Nanobody variants against a Nudix hydrolase domain-containing protein

Target, a Nudix hydrolase domain-containing protein from Magnoliopsida (possibly a single domain of it): MSRRSPPPSPPPPQRFANPQSLSDWLEPRLPSDSFAAWGVKPGTKNVHNLWLELSDGETSITDSTPPVRAVSVVTVRVIGKNGNILVEGRQELSDGSVRERFRPLSEKMKPDETPEEAVFRAVREELGSIFSGEDDVVQRVKILPGSYSRRVEEKNSMSYPGLPARYALHSVDATVRGLPEEDFCTEEDECDGETVEETRAAGKAVTVKRHHWKWVSPGSVRA

Starting nanobody (VHH), numbered sequentially along the chain: QWQLVESGGGLVQAGGSLRLSCTASGFTLSKLFVAWYRQTAGNEREWVAFINGDGDTSYAKSVKGRFTISRDNAKNTVYLQMNSLKPEDTAVYYCATLIEDYSRRKIKFYWGQGTPVTVSS

A model of the two together, with the target as the first chain:
């Protein structure tokens, strides 16, 4: 029996009680010049920003020196007729403005979520309003065999100097039963009858009201 | 009450074969996405293979050509036939299916308890 010590893998701190506890933990683990720039150098974020990201669970941080900020993302290439791929084109915001996107369905993965779980959740969350009838999303989504890939990208963080980022990028192709064959929109819940004028007048936070989805040829989409 | 039960694990010499079974009770596996994962001590679960509701299959690179996943709807069972086993295949093997949580707000794997496989050299 081969005796192989697993690498020390103390669990990363799952939650820091407050931004100060995160700061105290980071200080001996980061280059001091880099950490001192957080929230001071233009374009950087501060410890409170990172604390919020960790608290939301969509990022994590390794217990290493230096620590690594880890993000897992799933991208779902939804395949339609003739091999076209569904992409989100543009978003209409509650203040009447438009934000351009051009990417396949993507979602940050939750802690302990497998890529398959994230695929089904992403379809439910982003496209679920389109489905009529009682079929569960689990029965509508079919991950295509052989389409899964995973790669890791390591990047320097401009927002958090001295704290490297590691992106685990998961990709699958899938079909989804019951989607329109033509381009379509999905809508977020609207407050009772609010208009663009009412949103602006009230000074409410800007949210996404409508997503525009387009079927495009595979050659026009980066993976 | 819903259960997934893995069986068929054990000790086998390198080059040998095992067939794992994943049987559901309390619900029907037919037309469901089913996957096998494996886990060694101190590591995260590693995906091994899946079968879609239509019977399409996919395999991790490390097992392709050696393992075969299949479904027998009459027995409410999914199998993993493991041939040409290597010591690196030593792990606890889990089957899982995707079902909606009772709240319909979550879609999570429903896991079995696992069946250990040891491949001696």
């Amino acid at each position: 029996m081969s005796r192989r010590s697993p690498p020390p893998s103390p669990p990363p701190p799952q939650r820091f009680a407050n931004p100060q506890s995160l700061s105290d933990w980071l200080e001996p683990r980061l280059p001091s010049d880099s950490f001192a720039a957080w929230g001071v150098k233009p374009g950087t974020k501060n410890v409170h920003n990172l604390w919020l990201e960790l608290s939301d669970g969509e990022t994590s941080i390794t217990d290493s020196t230096p620590p690594v900020r880890a993000v897992s993302v799933v991208t779902v290439r939804v395949i339609g007729k003739n091999g076209n791929i569904l992409v989100e084109g543009r978003q209409e915001l509650s203040d009447g403005s438009v934000r351009e996107r051009f990417r396949p369905l993507s979602e940050k993965m939750k802690p302990d979520e497998t890529p398959e779980e994230a695929v089904f959740r992403a379809v439910r969350e982003e496209l679920g309003s389109i489905f009529s009838g009682e079929d569960d999303v689990v029965q509508r989504v079919k991950i295509l065999p052989g389409s899964y890939s995973r790669r890791v990208e390591e990047k320097n963080s401009m927002s958090y100097p001295g704290l490297p980022a590691r992106y685990a990028l998961h990709s699958v192709d899938a079909t989804v039963r019951g989607l329109p064959e033509e381009d379509f929109c999905t809508e977020e819940d609207e407050c009772d009858g609010e208009t663009v004028e009412e949103t602006r007048a009230a000074g409410k936070a800007v949210t996404v009201k409508r997503h525009h989805w387009k079927w495009v040829s595979p050659g026009s989409v980066r993976a | 009450q819903w259960q997934l039960v893995e069986s068929g694990g054990g000790l086998v010499q390198a080059g040998g074969s095992l067939r794992l079974s994943c049987t559901a009770s309390g619900f029907t596996l037919s037309k469901l996405f089913v996957a096998w994962y494996r886990q060694t001590a101190g590591n995260e679960r590693e995906w091994v293979a899946f079968i879609n509701g239509d019977g399409d299959t996919s395999y991790a690179k490390s097992v392709k050509g050696r393992f075969t996943i299949s479904r027998d709807n009459a027995k409410n069972t999914v199998y993993l036939q493991m041939n040409s086993l290597k010591p690196e295949d030593t792990a606890v093997y889990y089957c899982a299916t995707l079902i909606e949580d009772y709240s319909r707000r979550k879609i999570k794997f429903y896991w079995g308890q696992g069946t250990p496989v040891t491949v001696s050299s």

All structures and outcomes described here were computed with a model and remain plausible predictions, untested by experiment.

Round 1. F109H, in CDR3, scored far below the starting design, which remained the parent. F109 had rested against target T114, E116 and E117, with its backbone hydrogen-bonded to E117. The variant could not be placed reliably on the target. Histidine offers the same backbone groups, so its smaller, more polar ring was probably a poor substitute for phenylalanine's packing.

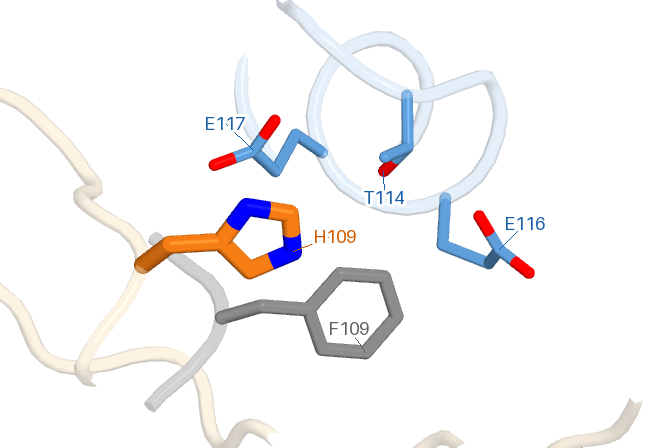
F109H beside target T114, E116 and E117, with the old side chain in gray, the new one in orange and target residues in blue. These views use one predicted model apiece and draw its polar contacts as dashes; the text goes by what most predictions agree on, which may be fewer bonds.

Round 2. The CDR3 pair R104P/R105G was strongly disfavored by the calculation and was dropped. In the parent, the backbone of R104 hydrogen-bonded to target R124, which R105 only grazed. No dependable binding mode emerged for the variant. Proline restricts the backbone and glycine loosens it, so either mutation might have disturbed the loop.

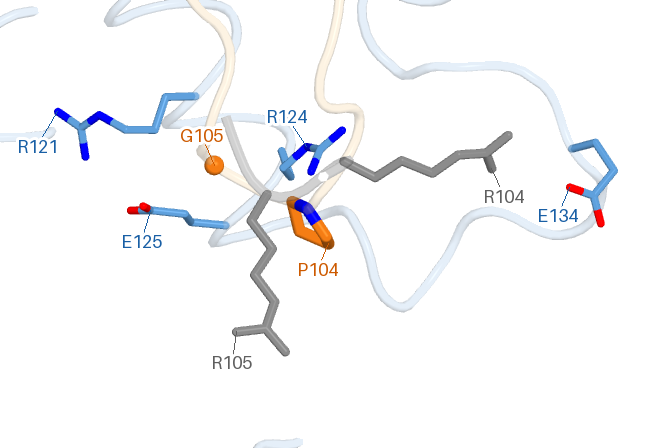
R104P/R105G laid onto the parent's pose, near target R121, R124, E125 and E134.

Round 3. N52Y/R104D, spanning CDR2 and CDR3, scored far below the parent and was not kept. N52 had packed against target K142, and R104 had made its backbone bond to target R124. The variant's position was too uncertain to assign new contacts, and the effect of the larger ring could not be separated from that of the charge reversal.

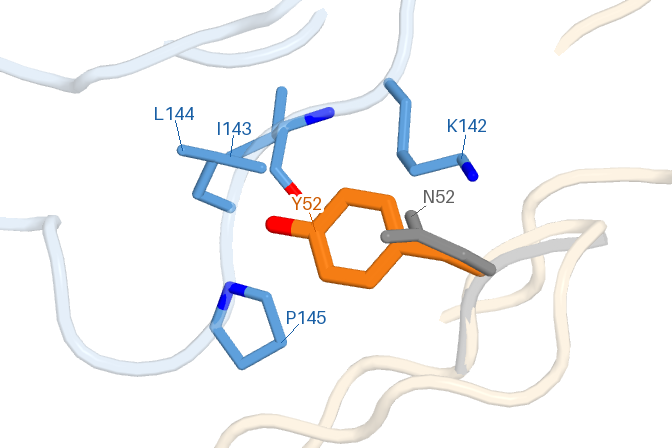
N52Y superimposed on the parent's pose, with target K142, I143, L144 and P145.

Round 4. The calculation strongly disfavored N52G, and the parent stood. Glycine removed the CDR2 side chain that had lain against target K142, and the model found no convincing complex. Lost packing or a more flexible loop could account for this.

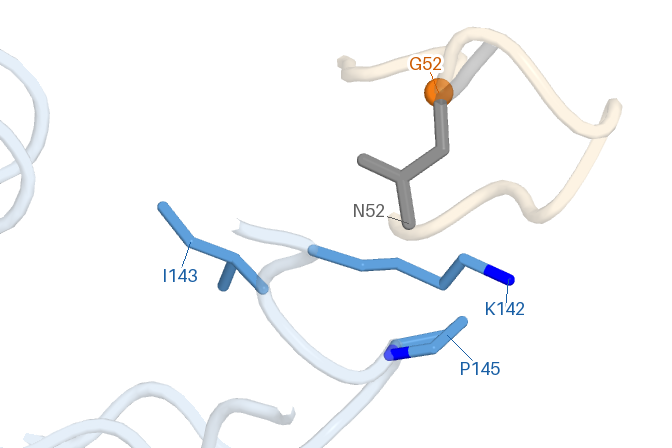
N52G on the parent's pose, beside target K142, I143 and P145.

Round 5. N52Y/D101T scored far above the parent and replaced it. In CDR2, Y52 kept the packing against target K142 and added a hydrogen bond to the backbone of target I143, whereas CDR3 position 101 made no lasting contact before or after. The nanobody also shifted. Its K31 backbone gained a hydrogen bond to target Q139, Y37 bonded to target T114, and F50 met target E116. Meanwhile, binder F33 left target E116 and I143, and binder D56 left target P145. Tyrosine plausibly suited the site by offering a broad ring for the lysine's aliphatic chain together with hydrogen-bonding capacity. Neither mutation was tested alone, however, and round 3 showed that N52Y could fare badly with a different partner.

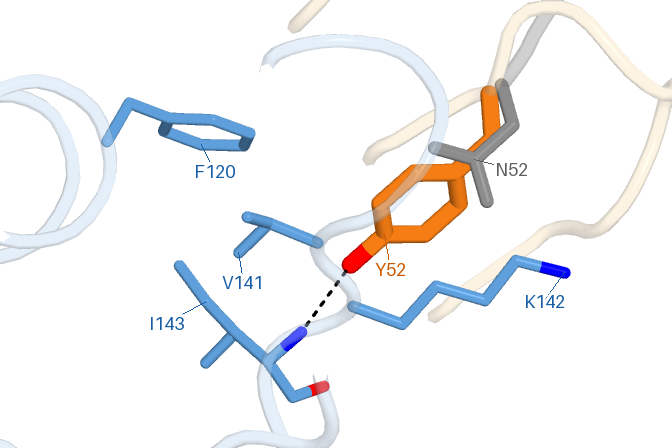
N52Y with target F120, V141, K142 and I143, the earlier binder laid onto the new pose.

Round 6. D54Q, in CDR2, scored far below the new parent and was discarded. D54 had formed a salt bridge with target K142, and the variant had no well-defined placement. Glutamine is longer and uncharged, suggesting that a short acidic side chain mattered beside this lysine.

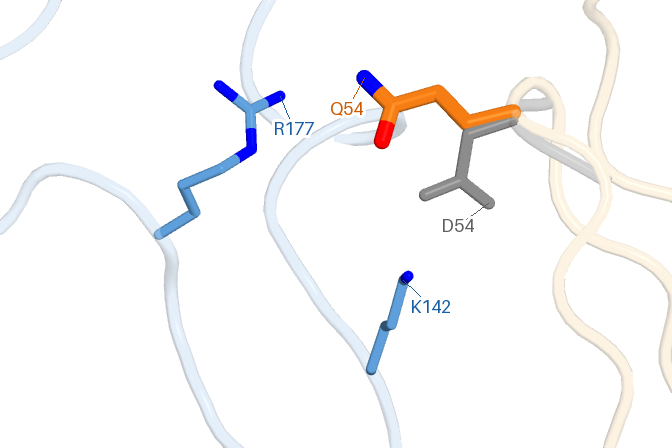
D54Q overlaid on the parent's pose, with target K142 and R177.

Round 7. R105Y, in CDR3, was heavily disfavored and was not carried forward. The arginine had only brushed target E125. In a shifted pose, the tyrosine lay against target K110 and hydrogen-bonded to the backbone of target P111. These added contacts did not explain the decline.

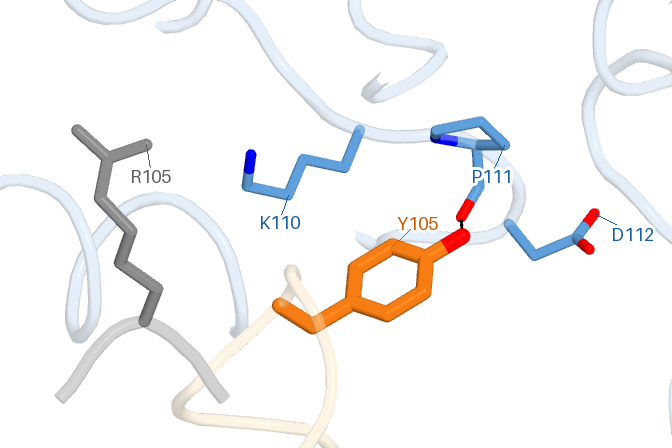
R105Y near target K110, P111 and D112, with the earlier binder laid onto the new pose.

Round 8. With D56R/K108S, the design scored far below the parent, which was retained. D56 in CDR2 had packed against target K142 and formed a salt bridge with it, while K108 in CDR3 had made only glancing contact with target E117. The model could not settle on a complex for the variant. Repulsion between the new arginine and target K142 was a likely cause, although losing the charge at binder position 108 may have contributed.

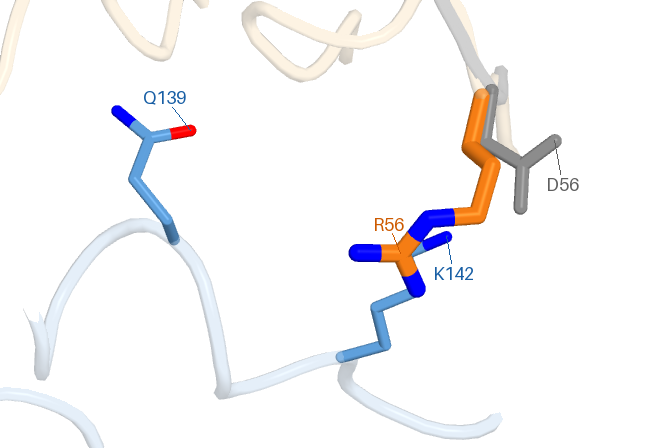
D56R placed on the parent's pose, beside target Q139 and K142.

Round 9. The CDR2 pair D56K/S58T was strongly disfavored by the calculation and was set aside. It removed the D56 salt bridge to target K142 and added a methyl group at position 58, where serine had lightly touched target I143 and P145. No reliable new contacts could be read. The result fitted the idea that a positive charge was unwelcome beside target K142, although here too a second mutation was present.

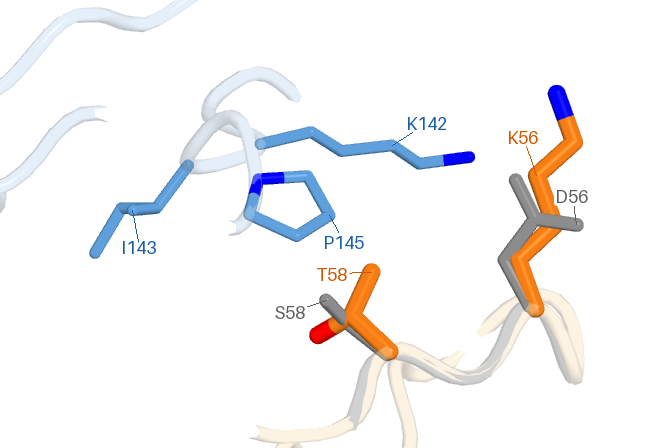
D56K/S58T on the parent's pose, with target K142, I143 and P145.

Round 10. F50L/D54P, also in CDR2, scored far below the parent and was rejected. F50 had packed against target E116 and I143, and D54 had paired with target K142. The variant's orientation was unresolved. Round 6 suggested that losing the aspartate might suffice to explain this, so the cost of replacing the aromatic ring with leucine remained unknown.

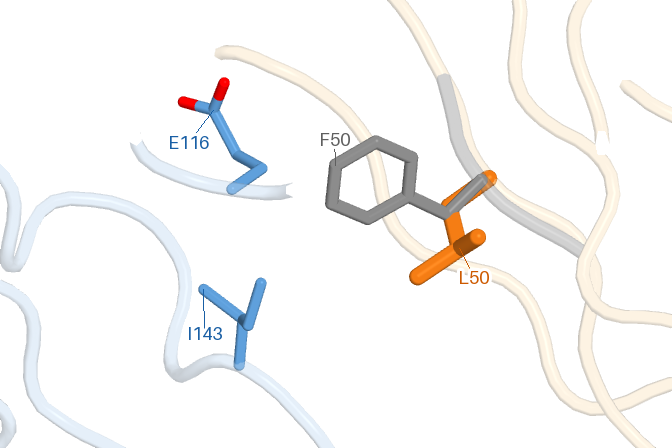
F50L superimposed on the parent's pose, next to target E116 and I143.

Round 11. The calculation strongly disfavored R104S, leaving the parent unchanged. This CDR3 arginine had hydrogen-bonded through its backbone to target R124, whereas serine made no persistent contact. The nanobody moved, and its framework Y37 lost the hydrogen bond to target T114. Since serine could in principle make the same backbone bond, arginine may have helped indirectly to position the loop, a reading consistent with rounds 2 and 3.

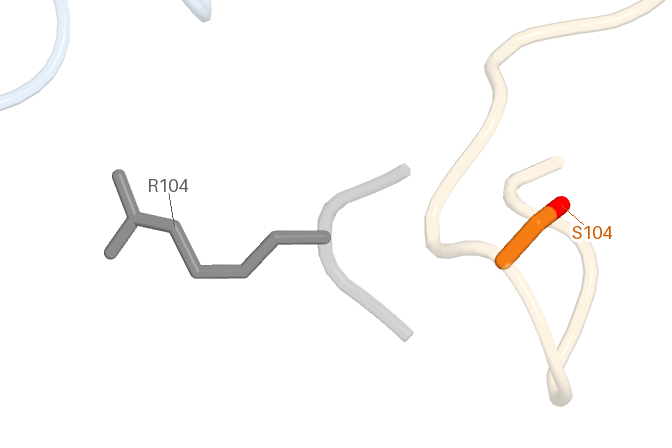
R104S with the earlier binder laid onto the new pose and no target residue near enough to be drawn.

Round 12. Y102R/K108R, in CDR3, was favored by the calculation and became the parent. Position 102 had no stable contact with the target as either residue. Where K108 had scarcely reached target E117, R108 packed against it, formed a salt bridge with it and hydrogen-bonded to the backbone of target P111. Arginine's longer reach and broad guanidinium group offered a reasonable explanation, but a contribution from Y102R could not be excluded.

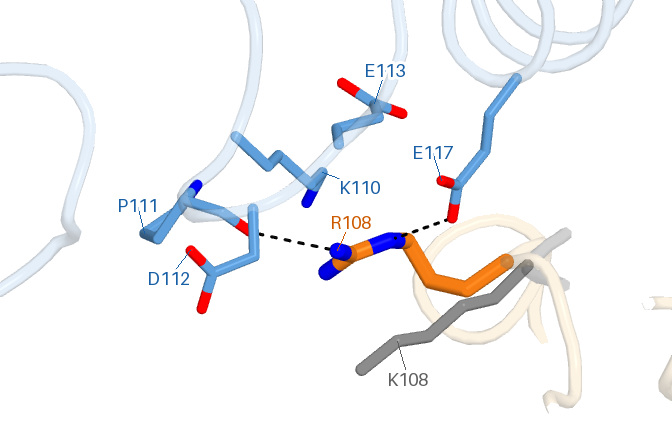
K108R among target K110, P111, D112, E113 and E117.

Round 13. E100K, in CDR3, scored far below the parent and was not adopted. E100 had packed against target R124 and V138, formed a salt bridge with R124, and hydrogen-bonded to the backbone of target V137 and V138. The variant yielded no trustworthy pose. Lysine would be expected to repel that arginine, and its side chain cannot accept hydrogen bonds as a carboxylate does.

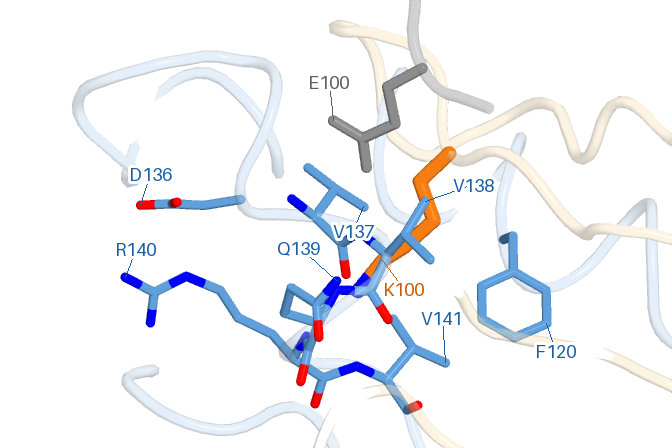
E100K laid onto the parent's pose, with target F120 and the stretch from D136 to V141.

Round 14. F33I, in CDR1, scored above the parent and was carried forward. F33 had rested on target F120, and I33 contacted target Q139 as well. Elsewhere, binder F50, S58 and I107 gained packing against target F120, P145 and V138, respectively. Binder E100 lost its hydrogen bonds to the backbone of target V137 and V138, along with its packing on V138. The smaller, branched side chain may have let the surrounding nonpolar surfaces fit more closely, outweighing those losses.

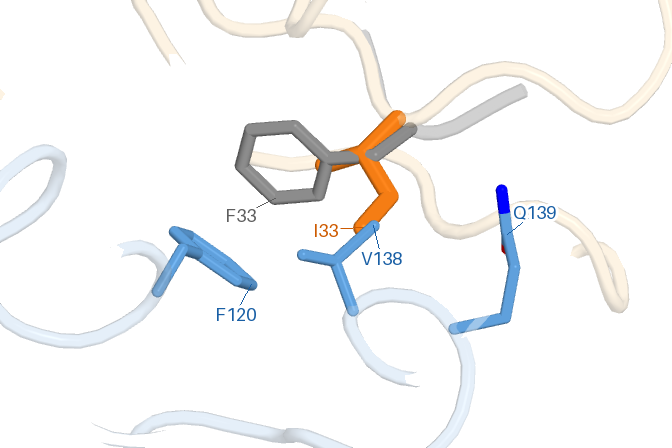
F33I beside target F120, V138 and Q139.

Round 15. Y52W/F109K was strongly disfavored, and the parent was kept. Y52 in CDR2 had lain against target K142 and bonded to the backbone of target I143, while F109 in CDR3 had engaged target E117 through packing and a backbone hydrogen bond. The model could not position the variant with confidence. Tryptophan is bulkier than tyrosine and lacks its hydroxyl, and lysine lacks phenylalanine's flat ring, so either mutation could have been responsible.

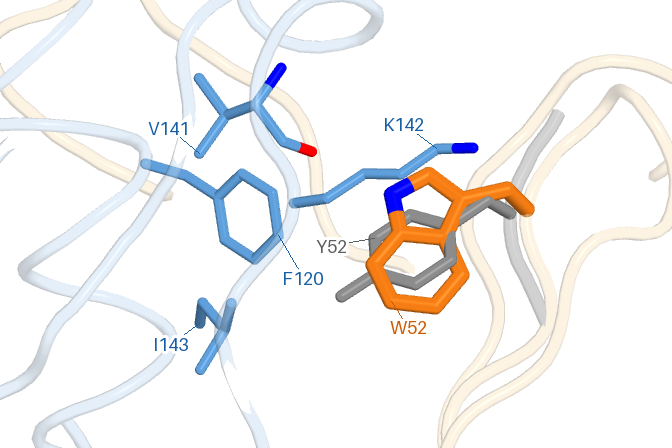
Y52W overlaid on the parent's pose, with target F120, V141, K142 and I143.

The best design overall was that of round 14, which carried F33I/N52Y/D101T/Y102R/K108R, scored far above the start and had a confidently predicted interface.

Final sequence: QWQLVESGGGLVQAGGSLRLSCTASGFTLSKLIVAWYRQTAGNEREWVAFIYGDGDTSYAKSVKGRFTISRDNAKNTVYLQMNSLKPEDTAVYYCATLIETRSRRKIRFYWGQGTPVTVSS

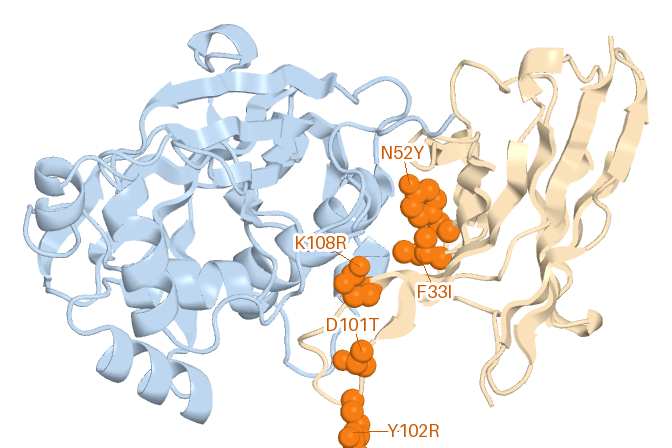
The whole final complex, with the target in pale blue, the binder in pale orange and side chains that differ from the start as orange spheres.

Along the target strand bearing K142 and I143, the predictions favored a CDR2 combining aromatic and acidic side chains. Binder F50 packed on the isoleucine, Y52 lay against the lysine and bonded to the strand's backbone, and D54 and D56 both formed salt bridges with the lysine. Around target F120 and V138, the predictions favored nonpolar packing from binder I33, F50, L98 and I107, with isoleucine preferred to phenylalanine at 33. At target T114, E116 and E117, the modelled interface rested on framework Y37, W47 and W111, together with a long cationic side chain at binder position 108 and a phenyl ring at 109.

The predictions also favored keeping binder E100, R104 and R105, although the final contacts explained this only partly: R105 paired with target D192, but E100 and R104 lay near the like charges of target D136 and R124, respectively. The single mutations to avoid were glycine at binder position 52, glutamine at 54, lysine at 100, serine at 104, tyrosine at 105 and histidine at 109. Less firmly, because they were tested only in pairs, the calculations also argued against a positive charge at 56, leucine at 50, tryptophan at 52 and lysine at 109.